Single edits to a minibinder against an Actinomycetes cupin domain

The starting design is a minibinder of 77 residues that lays one face of a β-sheet, with its adjoining loops, against strands and loops of the target. That target is an (S)-ureidoglycine aminohydrolase cupin domain-containing protein from Actinomycetes, and the sequence used may represent a single domain of it.

Target sequence: MSSIRKFDPKTIAVESKPRDDSDAQVWANRLYTSADEKQFHGVWQAAPGVHANLPGQETVVVLEGRATVTGQNGASIDVAAGDLVFVDAGEVATWTVHEQLRKVFVINTP

Starting binder sequence: QAKIKKLKLDEKEFKKKIKELLKEYGLEIVKQTSGSPDLGFYHYLAKNKDITVNLFVRIKEEKGKKKITLLIVIFKN

Co-folded model of the target and the binder:
């Protein structure tokens, strides 16, 4: 059985994800997980803080806020609402969130 | 590929850790940017011929004491 689903990613509810070190508050709503659990799509939100992602290809649309995204070689870009961002598989990208940020994420792992 | 370490330090521990990284591992800071200094965010890029190290620093003050989060991302060249 297939289904077609529509969401408003700017307003959909997200759940808080407590962190042990409490460096910054993070929220998420994982709206899709593939049957093999290698693809994850959803909405992510964070207060100002520093977040390193694990390896995996990630596609992001930034909905609000701003951040600096730094690759492992130190090259960086600034991102804000409206930006489409790609992180290649194998890259450990670090997100330095400057203003509370909400993003759509599409994650593909090998 | 990349290795990630996260440390919570006071000011004295932070200064010691930075000296250790630069001197004992032969790292040279090649780039320094001020991500968001008003929020206490700093980023340093340090290298030797074998590795590249990103140092992400967050400084918070609580009750007059500095609380430092150091995120170290190490990538082998």
């Amino acid at each position: 059985m297939s289904s077609i689903r529509k969401f408003d990613p700017k307003t959909i509810a997200v759940e808080s994800k407590p962190r042990d070190d409490s460096d910054a508050q993070v929220w998420a709503n994982r709206l899709y997980t593939s049957a093999d659990e290698k693809q994850f799509h959803g909405v992510w939100q964070a207060a100002p803080g520093v977040h390193a992602n694990l390896p995996g290809q990630e596609t992001v649309v930034v909905l609000e806020g701003r951040a600096t995204v730094t690759g492992q070689n130190g090259a960086s870009i600034d991102v804000a609402a409206g930006d489409l961002v790609f992180v290649d598989a194998g890259e450990v990208a670090t997100w330095t969130v400057h203003e509370q940020l909400r993003k759509v994420f599409v994650i593909n792992t090998p | 590929q990349a290795k990630i370490k996260k440390l919570k330090l006071d000011e004295k521990e932070f200064k010691k850790k930075i000296k250790e990284l630069l001197k004992e591992y032969g790292l040279e800071i090649v780039k320094q940017t001020s991500g968001s200094p008003d929020l206490g965010f700093y980023h340093y890029l340090a290298k030797n011929k074998d590795i590249t190290v990103n140092l992400f620093v967050r400084i918070k003050e609580e009750k007059g004491k500095k609380k430092i989060t150091l995120l170290i991302v190490i990538f082998k060249n």

All structures and all gains or losses in binding described here are computed, and none has been checked by experiment.

In the starting complex, binder Phe56, on strand 4, rests against target Val50, Thr70 and Thr94, while binder Phe41, on strand 3, covers target Pro48, Gly49, Val50 and Thr96. Binder Leu71 also meets Val50, and binder Arg58 forms a hydrogen bond to the backbone of Pro48. Around the target segment from Gln72 to Gly74 gather binder Leu45, Thr52, Asn54 and Phe75. Near the binder's amino terminus, Ala2 and Ile4 touch target Val92, and Lys6 forms a salt bridge with target Asp21. A binder loop brings Ser36 and Leu39 against target His98.

Each variant carries one edit to the binder and is compared with the working design, meaning the best design found up to that point.

1. The p.Phe75Asp variant is far inferior to the starting design by the score. Binder Phe75, on strand 5, lies against target Gln72, whereas the aspartate variant cannot be placed on the target with confidence. A plausible reading is that the ring offers the glutamine a broad packing surface, which a short carboxylate that is costly to remove from water cannot replace. The edit is discarded.

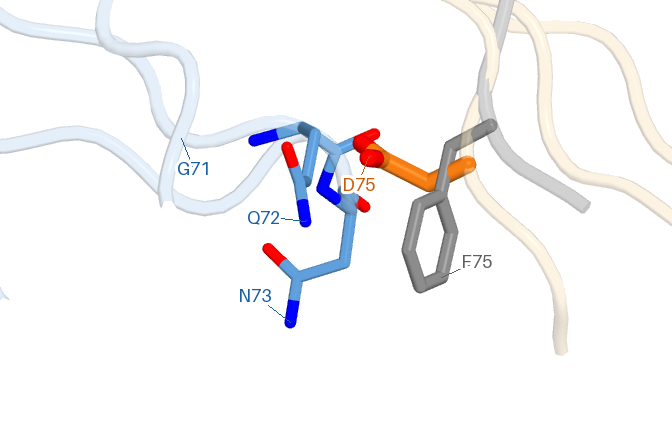
The p.Phe75Asp variant is laid onto the earlier design's pose beside target Gly71, Gln72 and Asn73, with the old side chain in gray, the new one in orange and target residues in blue. Each close-up shows one of several predicted models, with close polar atoms joined by dashes; a bond that most other predictions lack is treated as absent in the text.

2. With p.Leu71Phe, the design is about as likely to bind as before, by the model. The leucine on binder strand 5 touches target Val50. Phenylalanine keeps that contact and extends to Asp21, Ser22 and Asp23 in a target loop, while binder Phe75 gains a contact with target Val92. The wider footprint may bring no benefit because an acidic, polar loop is a poor partner for a nonpolar ring. Leucine stays in the working design.

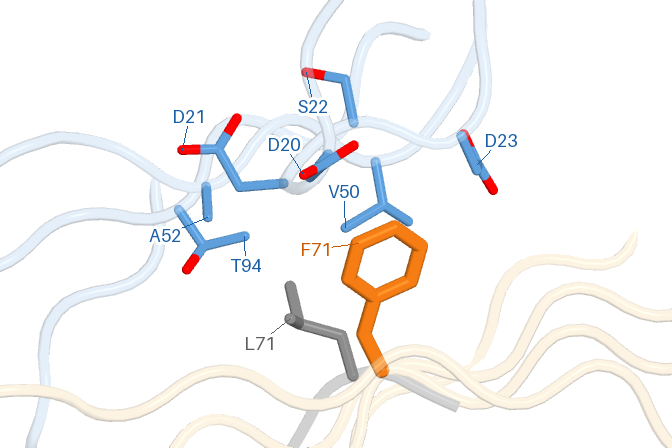
Binder p.Leu71Phe is shown with target Asp20 to Asp23, Val50, Ala52 and Thr94.

3. The edit p.Arg58Val leaves the design essentially level by the score. On binder strand 4, the hydrogen bond from arginine to the backbone of target Pro48 gives way to packing of valine against target Val50. Elsewhere, binder Asn54 gains a hydrogen bond to the backbone of target Gly71, and binder Phe41 loses touch with Val50. These changes appear to balance, which suggests that the arginine's bond is replaceable. The edit is not adopted.

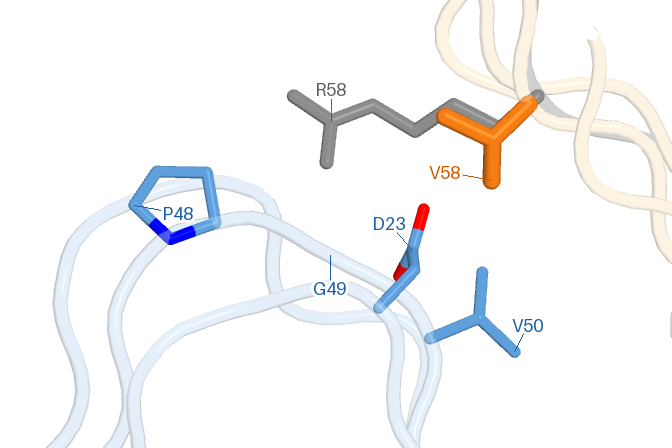
Target Asp23, Pro48, Gly49 and Val50 are drawn around binder p.Arg58Val.

4. At the same position, p.Arg58Lys makes the design less likely to bind, by the model. The positive charge is conserved, yet no reliable pose emerges. Lysine is shorter than arginine and lacks its flat guanidinium group, so it may neither reproduce the bond to target Pro48 nor supply the compact packing with which valine seems to compensate. Arg58 is retained.

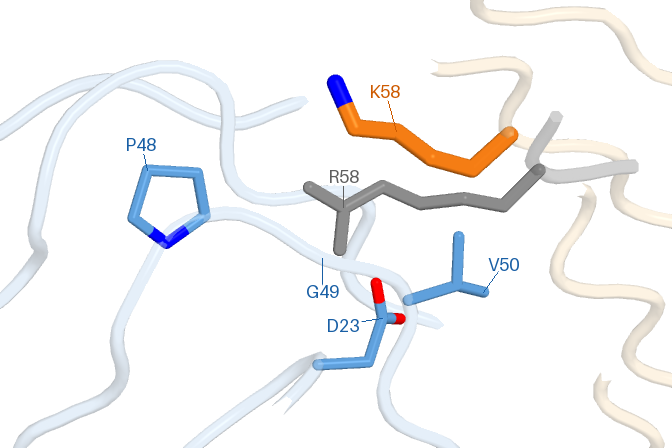
Binder p.Arg58Lys appears beside target Asp23, Pro48, Gly49 and Val50.

5. The p.Gly35Lys variant is far superior by the score. Glycine in this binder loop only grazes target His98, but lysine packs against target Asp78 and forms a salt bridge with it. The gain probably arises because a long, flexible, positively charged side chain can reach an acidic residue that the binder previously left unengaged. The edit is carried forward into the working design.

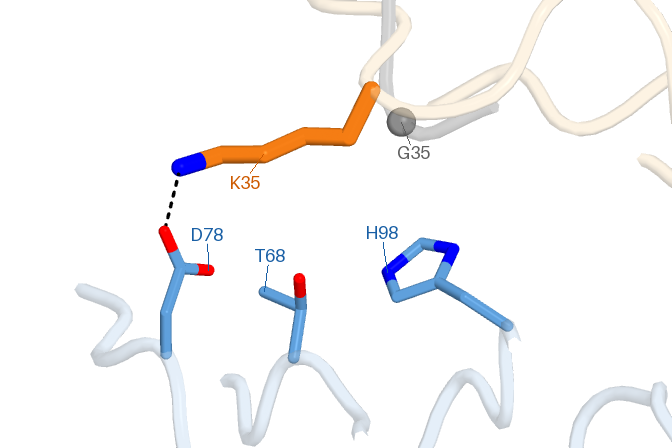
The site of p.Gly35Lys is shown with target Thr68, Asp78 and His98.

6. By the model, p.His43Ser leaves the binder far less likely to bind than the new working design. His43, on binder strand 3, makes only glancing contact with target Thr70 and Gly74, yet the serine variant has no dependable placement. Such light contact does not explain so large a loss. The histidine may instead support neighbouring side chains on the binding face, and it is kept.

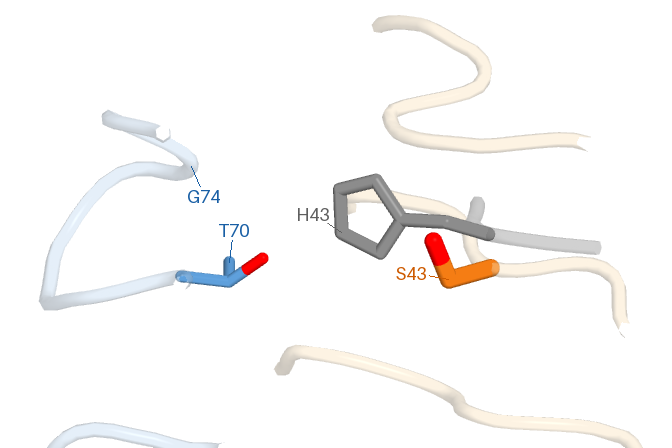
Binder p.His43Ser is drawn with target Thr70 and Gly74.

7. Introducing p.Ile4Glu gives a variant that is inferior by the score. Isoleucine on binder strand 1 sits against target Ala52 and Val92. Glutamate finds no lasting contact with the target, and binder Ala2 also comes away from Val92. The two target side chains form a small nonpolar patch, which presumably offers a carboxylate nothing in return for the water it would lose. The working design keeps Ile4.

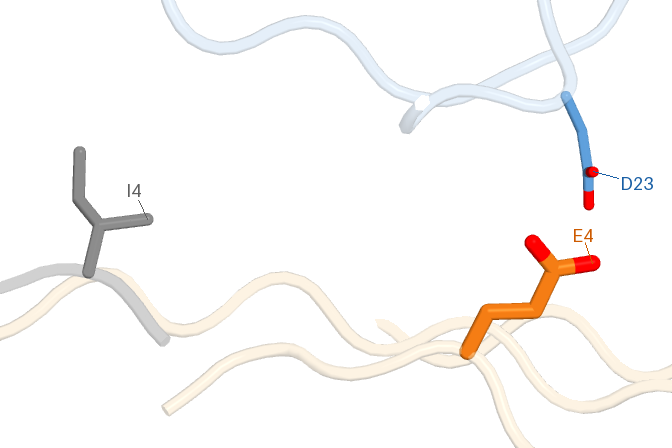
For p.Ile4Glu, the old binder is laid onto the new pose, with target Asp23 drawn.

8. The p.Asn54Leu variant is much less likely to bind, by the model. Asparagine on binder strand 4 forms a hydrogen bond to the backbone of target Gln72, and with leucine the arrangement of the complex becomes uncertain. Leucine is broadly similar in shape, but its side chain cannot form hydrogen bonds, so it may leave a target backbone group without a partner. The edit is rejected.

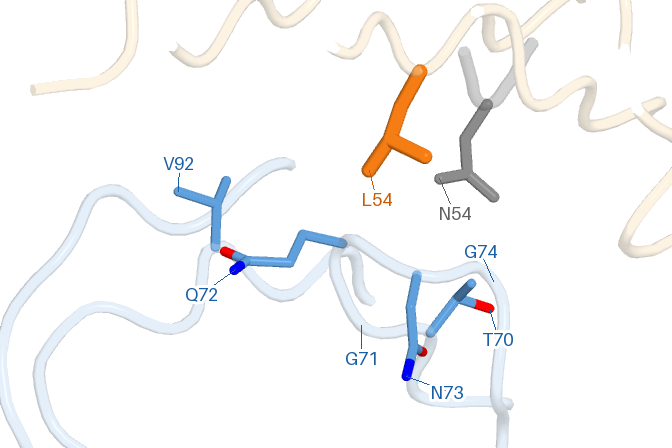
Binder p.Asn54Leu is shown against target Thr70 to Gly74 and Val92.

9. The edit p.Leu45Pro produces a design far inferior by the score. In the working design, Leu45 on binder strand 3 rests on target Gly74, while the proline variant yields no trustworthy pose. Proline lacks a backbone amide hydrogen and restricts backbone rotation, so the damage may extend beyond the contact to the shape of the strand itself. Leu45 remains.

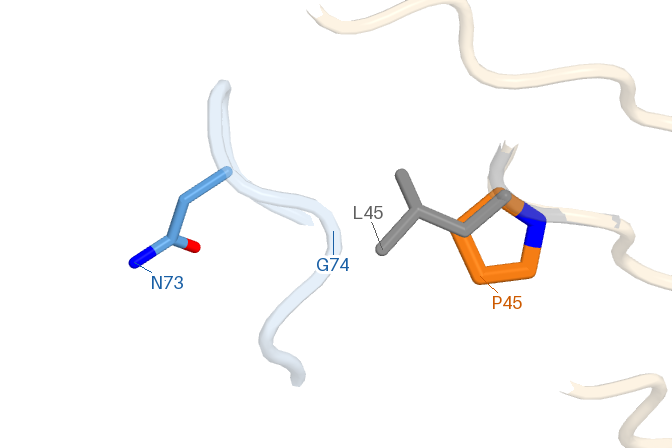
Target Asn73 and Gly74 are drawn beside binder p.Leu45Pro.

10. With p.Asn54Tyr, the binder is far less likely to bind, by the model. Where asparagine bonds to the backbone of target Gln72, tyrosine leaves the complex without a well-defined pose. Tyrosine can form hydrogen bonds, but its hydroxyl lies at the far end of a bulky ring. Together with the leucine result, this suggests that the site needs a polar group at about the reach of asparagine, which is retained.

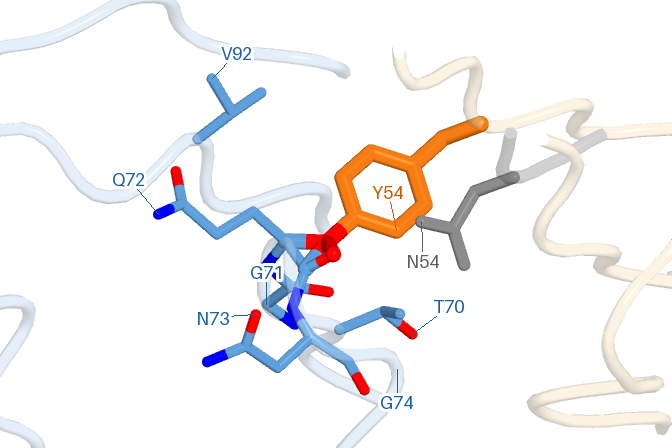
The site of p.Asn54Tyr is shown with target Thr70 to Gly74 and Val92.

11. By the score, p.Phe41Ser is inferior to the working design. The ring on binder strand 3 spans target Pro48, Gly49, Val50 and Thr96, whereas serine merely brushes Val50, and the binder shifts. Binder Ile4 exchanges target Val92 for Asp21, and binder Lys6 gains packing on target Asp20 and a hydrogen bond to the backbone of target Arg19. Binder Lys35, however, loses both its packing and its salt bridge with target Asp78. Nonpolar bulk at position 41 thus seems to help hold the orientation on which other contacts depend. The edit is dropped.

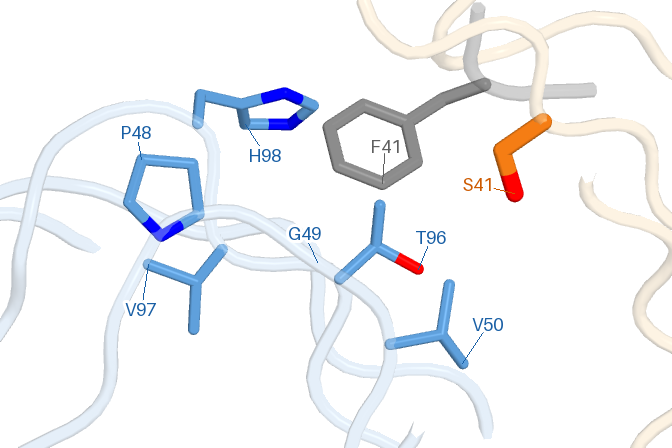
Binder p.Phe41Ser appears with target Pro48 to Val50 and Thr96 to His98.

12. The p.Leu71Ile variant is more likely to bind, by the model. In the working design, binder Leu71 touches target Val50 and Ala52, while isoleucine touches only Val50, so the contacts alone do not account for the gain. Isoleucine is branched at its β-carbon and generally favors strands, which may steady strand 5. Given the neutral result with phenylalanine, shape seems to matter more here than reach. Ile71 joins Lys35 in the working design.

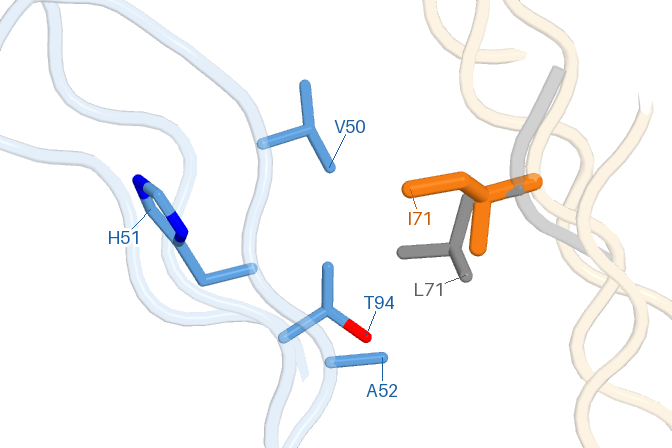
Binder p.Leu71Ile is drawn with target Val50, His51, Ala52 and Thr94.

13. The edit p.Lys5Glu is neither clearly superior nor inferior by the score. Neither residue at this position on binder strand 1 holds a persistent contact with the target, although binder Ala2 loses a contact it now has with target Gln72. Side chains alternate between the faces of a strand, so residue 5 probably points away while Ile4 and Lys6 face the target. That would explain why charge reversal is tolerated. The working design is unchanged.

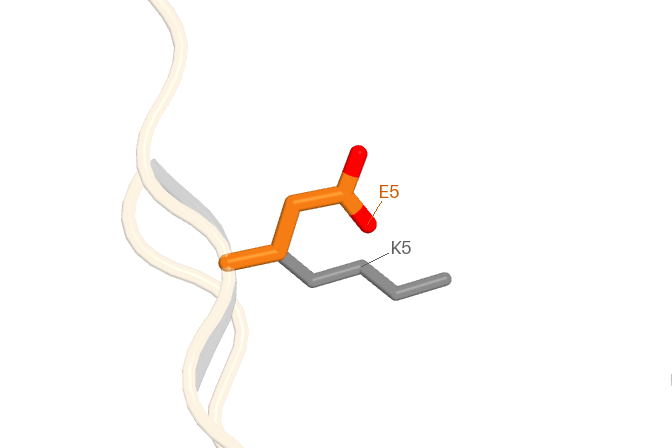
Binder p.Lys5Glu is shown with no target residue near enough to be drawn.

14. With p.Lys35Ile, the design is inferior by the score. The binder loop gives up its packing and salt bridge with target Asp78, and isoleucine settles against target Thr68, Thr96 and His98. New hydrogen bonds run from binder Lys6 to the backbone of target Arg19 and Ser22, and from binder Lys31 to that of target Gly74. Meanwhile, binder Ala2, Ile4 and Phe41 part from target Gln72, Val92 and Pro48, respectively. The new contacts apparently fail to repay the loss of the charge pair and the earlier packing, and Lys35 is kept.

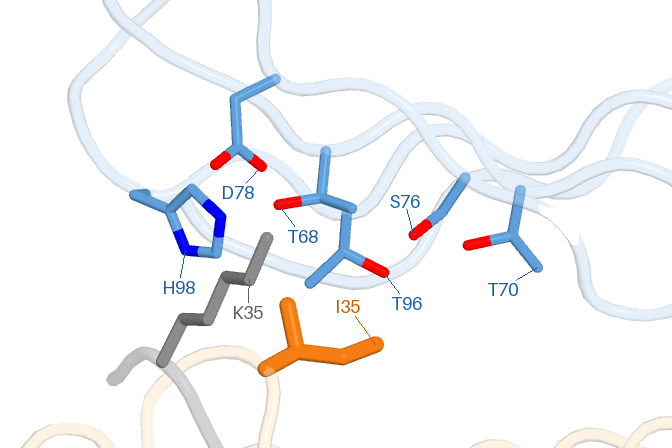
Target Thr68, Thr70, Ser76, Asp78, Thr96 and His98 are drawn around binder p.Lys35Ile.

15. The p.Leu45His variant is far less likely to bind, by the model. Histidine keeps the leucine's contact with target Gly74, and adds packing on target Asn73 and a hydrogen bond to its backbone. Binder Lys35 and Phe75 gain contacts with target Thr68 and Val92, respectively, and binder Asn54 bonds to the backbone of target Gly71. Against this, binder Ala2, Ile4 and Thr52 lose their respective contacts with target Gln72, Val92 and Asn73. This exchange does not readily explain the size of the decline, though partly burying a polar ring may cost more than its hydrogen bond returns. The edit is discarded.

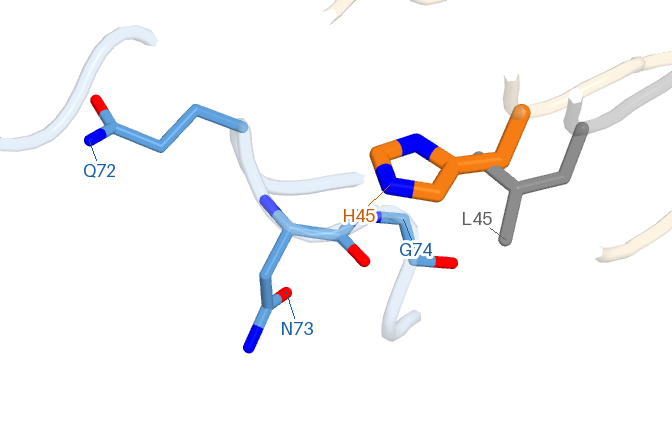
Binder p.Leu45His is shown beside target Gln72, Asn73 and Gly74.

16. Applied again, now in the presence of Ile71, p.Asn54Leu is far inferior by the score. The working design still has the hydrogen bond from binder Asn54 to the backbone of target Gln72, and the leucine variant again cannot be positioned reliably. The repetition strengthens the inference that this small amide helps locate the binder on the target loop. Asn54 stays.

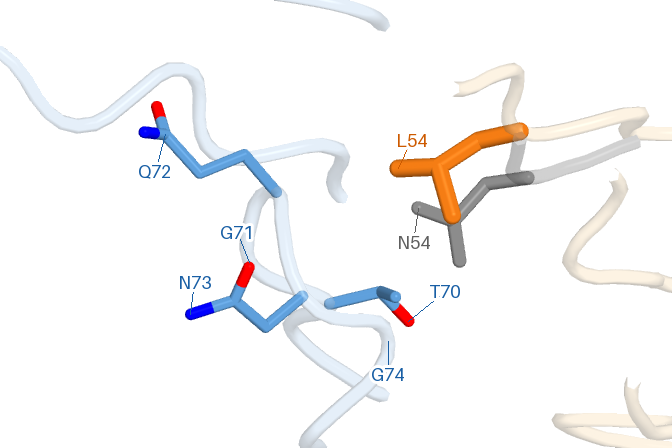
The site of p.Asn54Leu is drawn with target Thr70 to Gly74.

17. The edit p.Phe41Leu yields a variant that is superior by the score. Leucine retains the packing on target Gly49 and Thr96 but gives up the ring's contacts with target Pro48 and Val50. A smaller footprint does not itself explain an improvement. Read alongside the serine variant, however, the result suggests that this site needs a nonpolar side chain of some size and accommodates leucine more comfortably than a rigid ring. Leu41 is carried forward with Lys35 and Ile71.

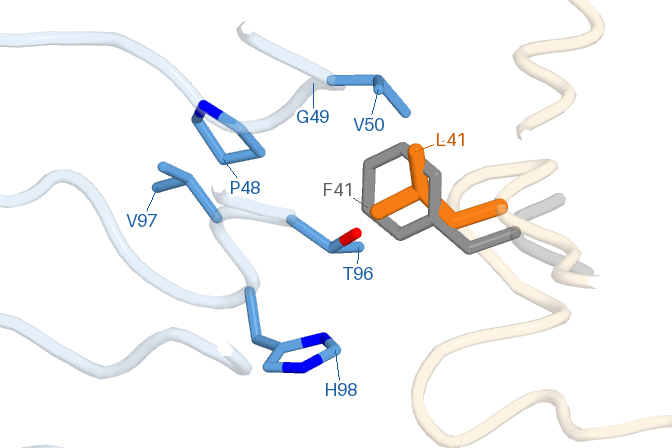
Binder p.Phe41Leu is shown with target Pro48 to Val50 and Thr96 to His98.

18. Repeated on the design containing Leu41, p.Lys35Ile makes the binder far less likely to bind, by the model. Isoleucine lies against target Thr96 and His98, and the packing and salt bridge with target Asp78 disappear. Binder Ser36 also loses the hydrogen bond it makes to His98 in the working design. Since lysine outperforms both glycine and isoleucine, its charge and reach are a likelier source of its value than bulk alone. The edit is rejected.

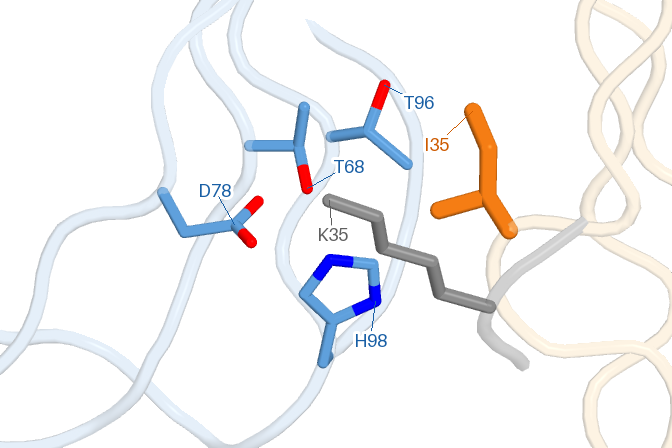
Binder p.Lys35Ile appears with target Thr68, Asp78, Thr96 and His98.

19. The p.Gln32Glu variant is far inferior by the score. Neither glutamine nor glutamate at this position on binder strand 2 stays in contact with the target. Nevertheless, binder Ala2 separates from target Gln72 and Val92, and binder Ile4 also leaves Val92. Local contacts offer no explanation, and any longer-range effect of the added negative charge on an already acidic target remains conjecture. Gln32 is retained.

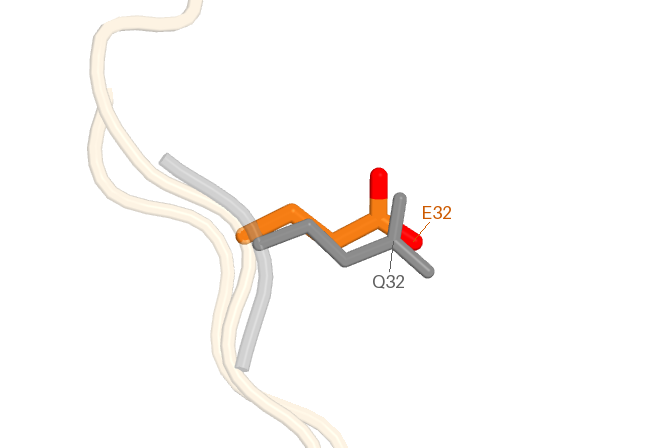
Binder p.Gln32Glu is shown without target residues, as none lies close enough to be drawn.

The best design overall is variant 17, which combines p.Gly35Lys, p.Phe41Leu and p.Leu71Ile. It is far superior to the starting design by the score, and its interface is predicted with confidence.

Final binder sequence: QAKIKKLKLDEKEFKKKIKELLKEYGLEIVKQTSKSPDLGLYHYLAKNKDITVNLFVRIKEEKGKKKITLIIVIFKN

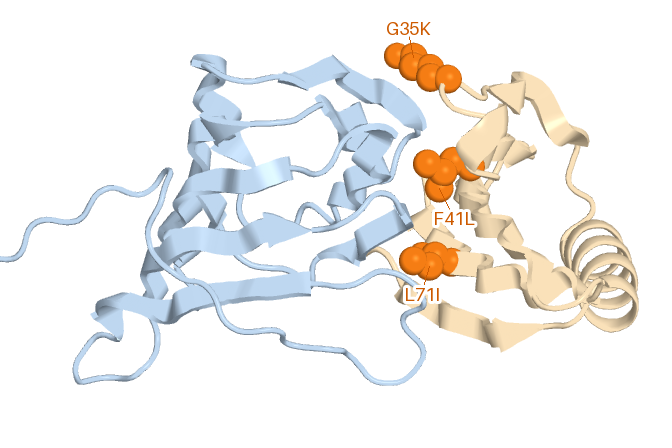
The whole final complex is shown with the target in pale blue, the binder in pale orange and the side chains introduced by p.Gly35Lys, p.Phe41Leu and p.Leu71Ile as orange spheres.

Against this target, the predictions favor a sheet that presents well-fitted nonpolar side chains to the surface around target Gly49, Val50, Thr94 and Thr96. Of the residues tried, leucine is preferred at binder position 41 and isoleucine at 71, where aromatic rings reach further without benefit. Binder Ile4 suits the patch formed by target Ala52 and Val92. In the final model, binder Phe56 lies on target Val50, Thr70 and Thr94, binder Val73 meets target Val92, and binder Thr69 bonds to target Asp23, although no variant tests these positions.

Around that surface, the predictions favor precisely placed polar contacts. Binder position 35 is best served by a long, positively charged side chain that reaches target Asp78, and position 54 by a small amide that bonds to the backbone of target Gln72. Binder Leu45 and Phe75 supply nonpolar packing along target Gln72 to Gly74. Binder position 58 accepts either arginine's hydrogen bond or valine's packing, but fares less well with lysine.

The predictions disfavor acidic residues at binder positions 4 and 75, serine at 41, proline or histidine at 45, leucine or tyrosine at 54, and trading the salt bridge at 35 for nonpolar contact. They also favor keeping binder His43 and Gln32, despite their having little or no contact with the target. Overall, predicted binding depends more on matching each side chain to the chemistry it faces than on adding contacts.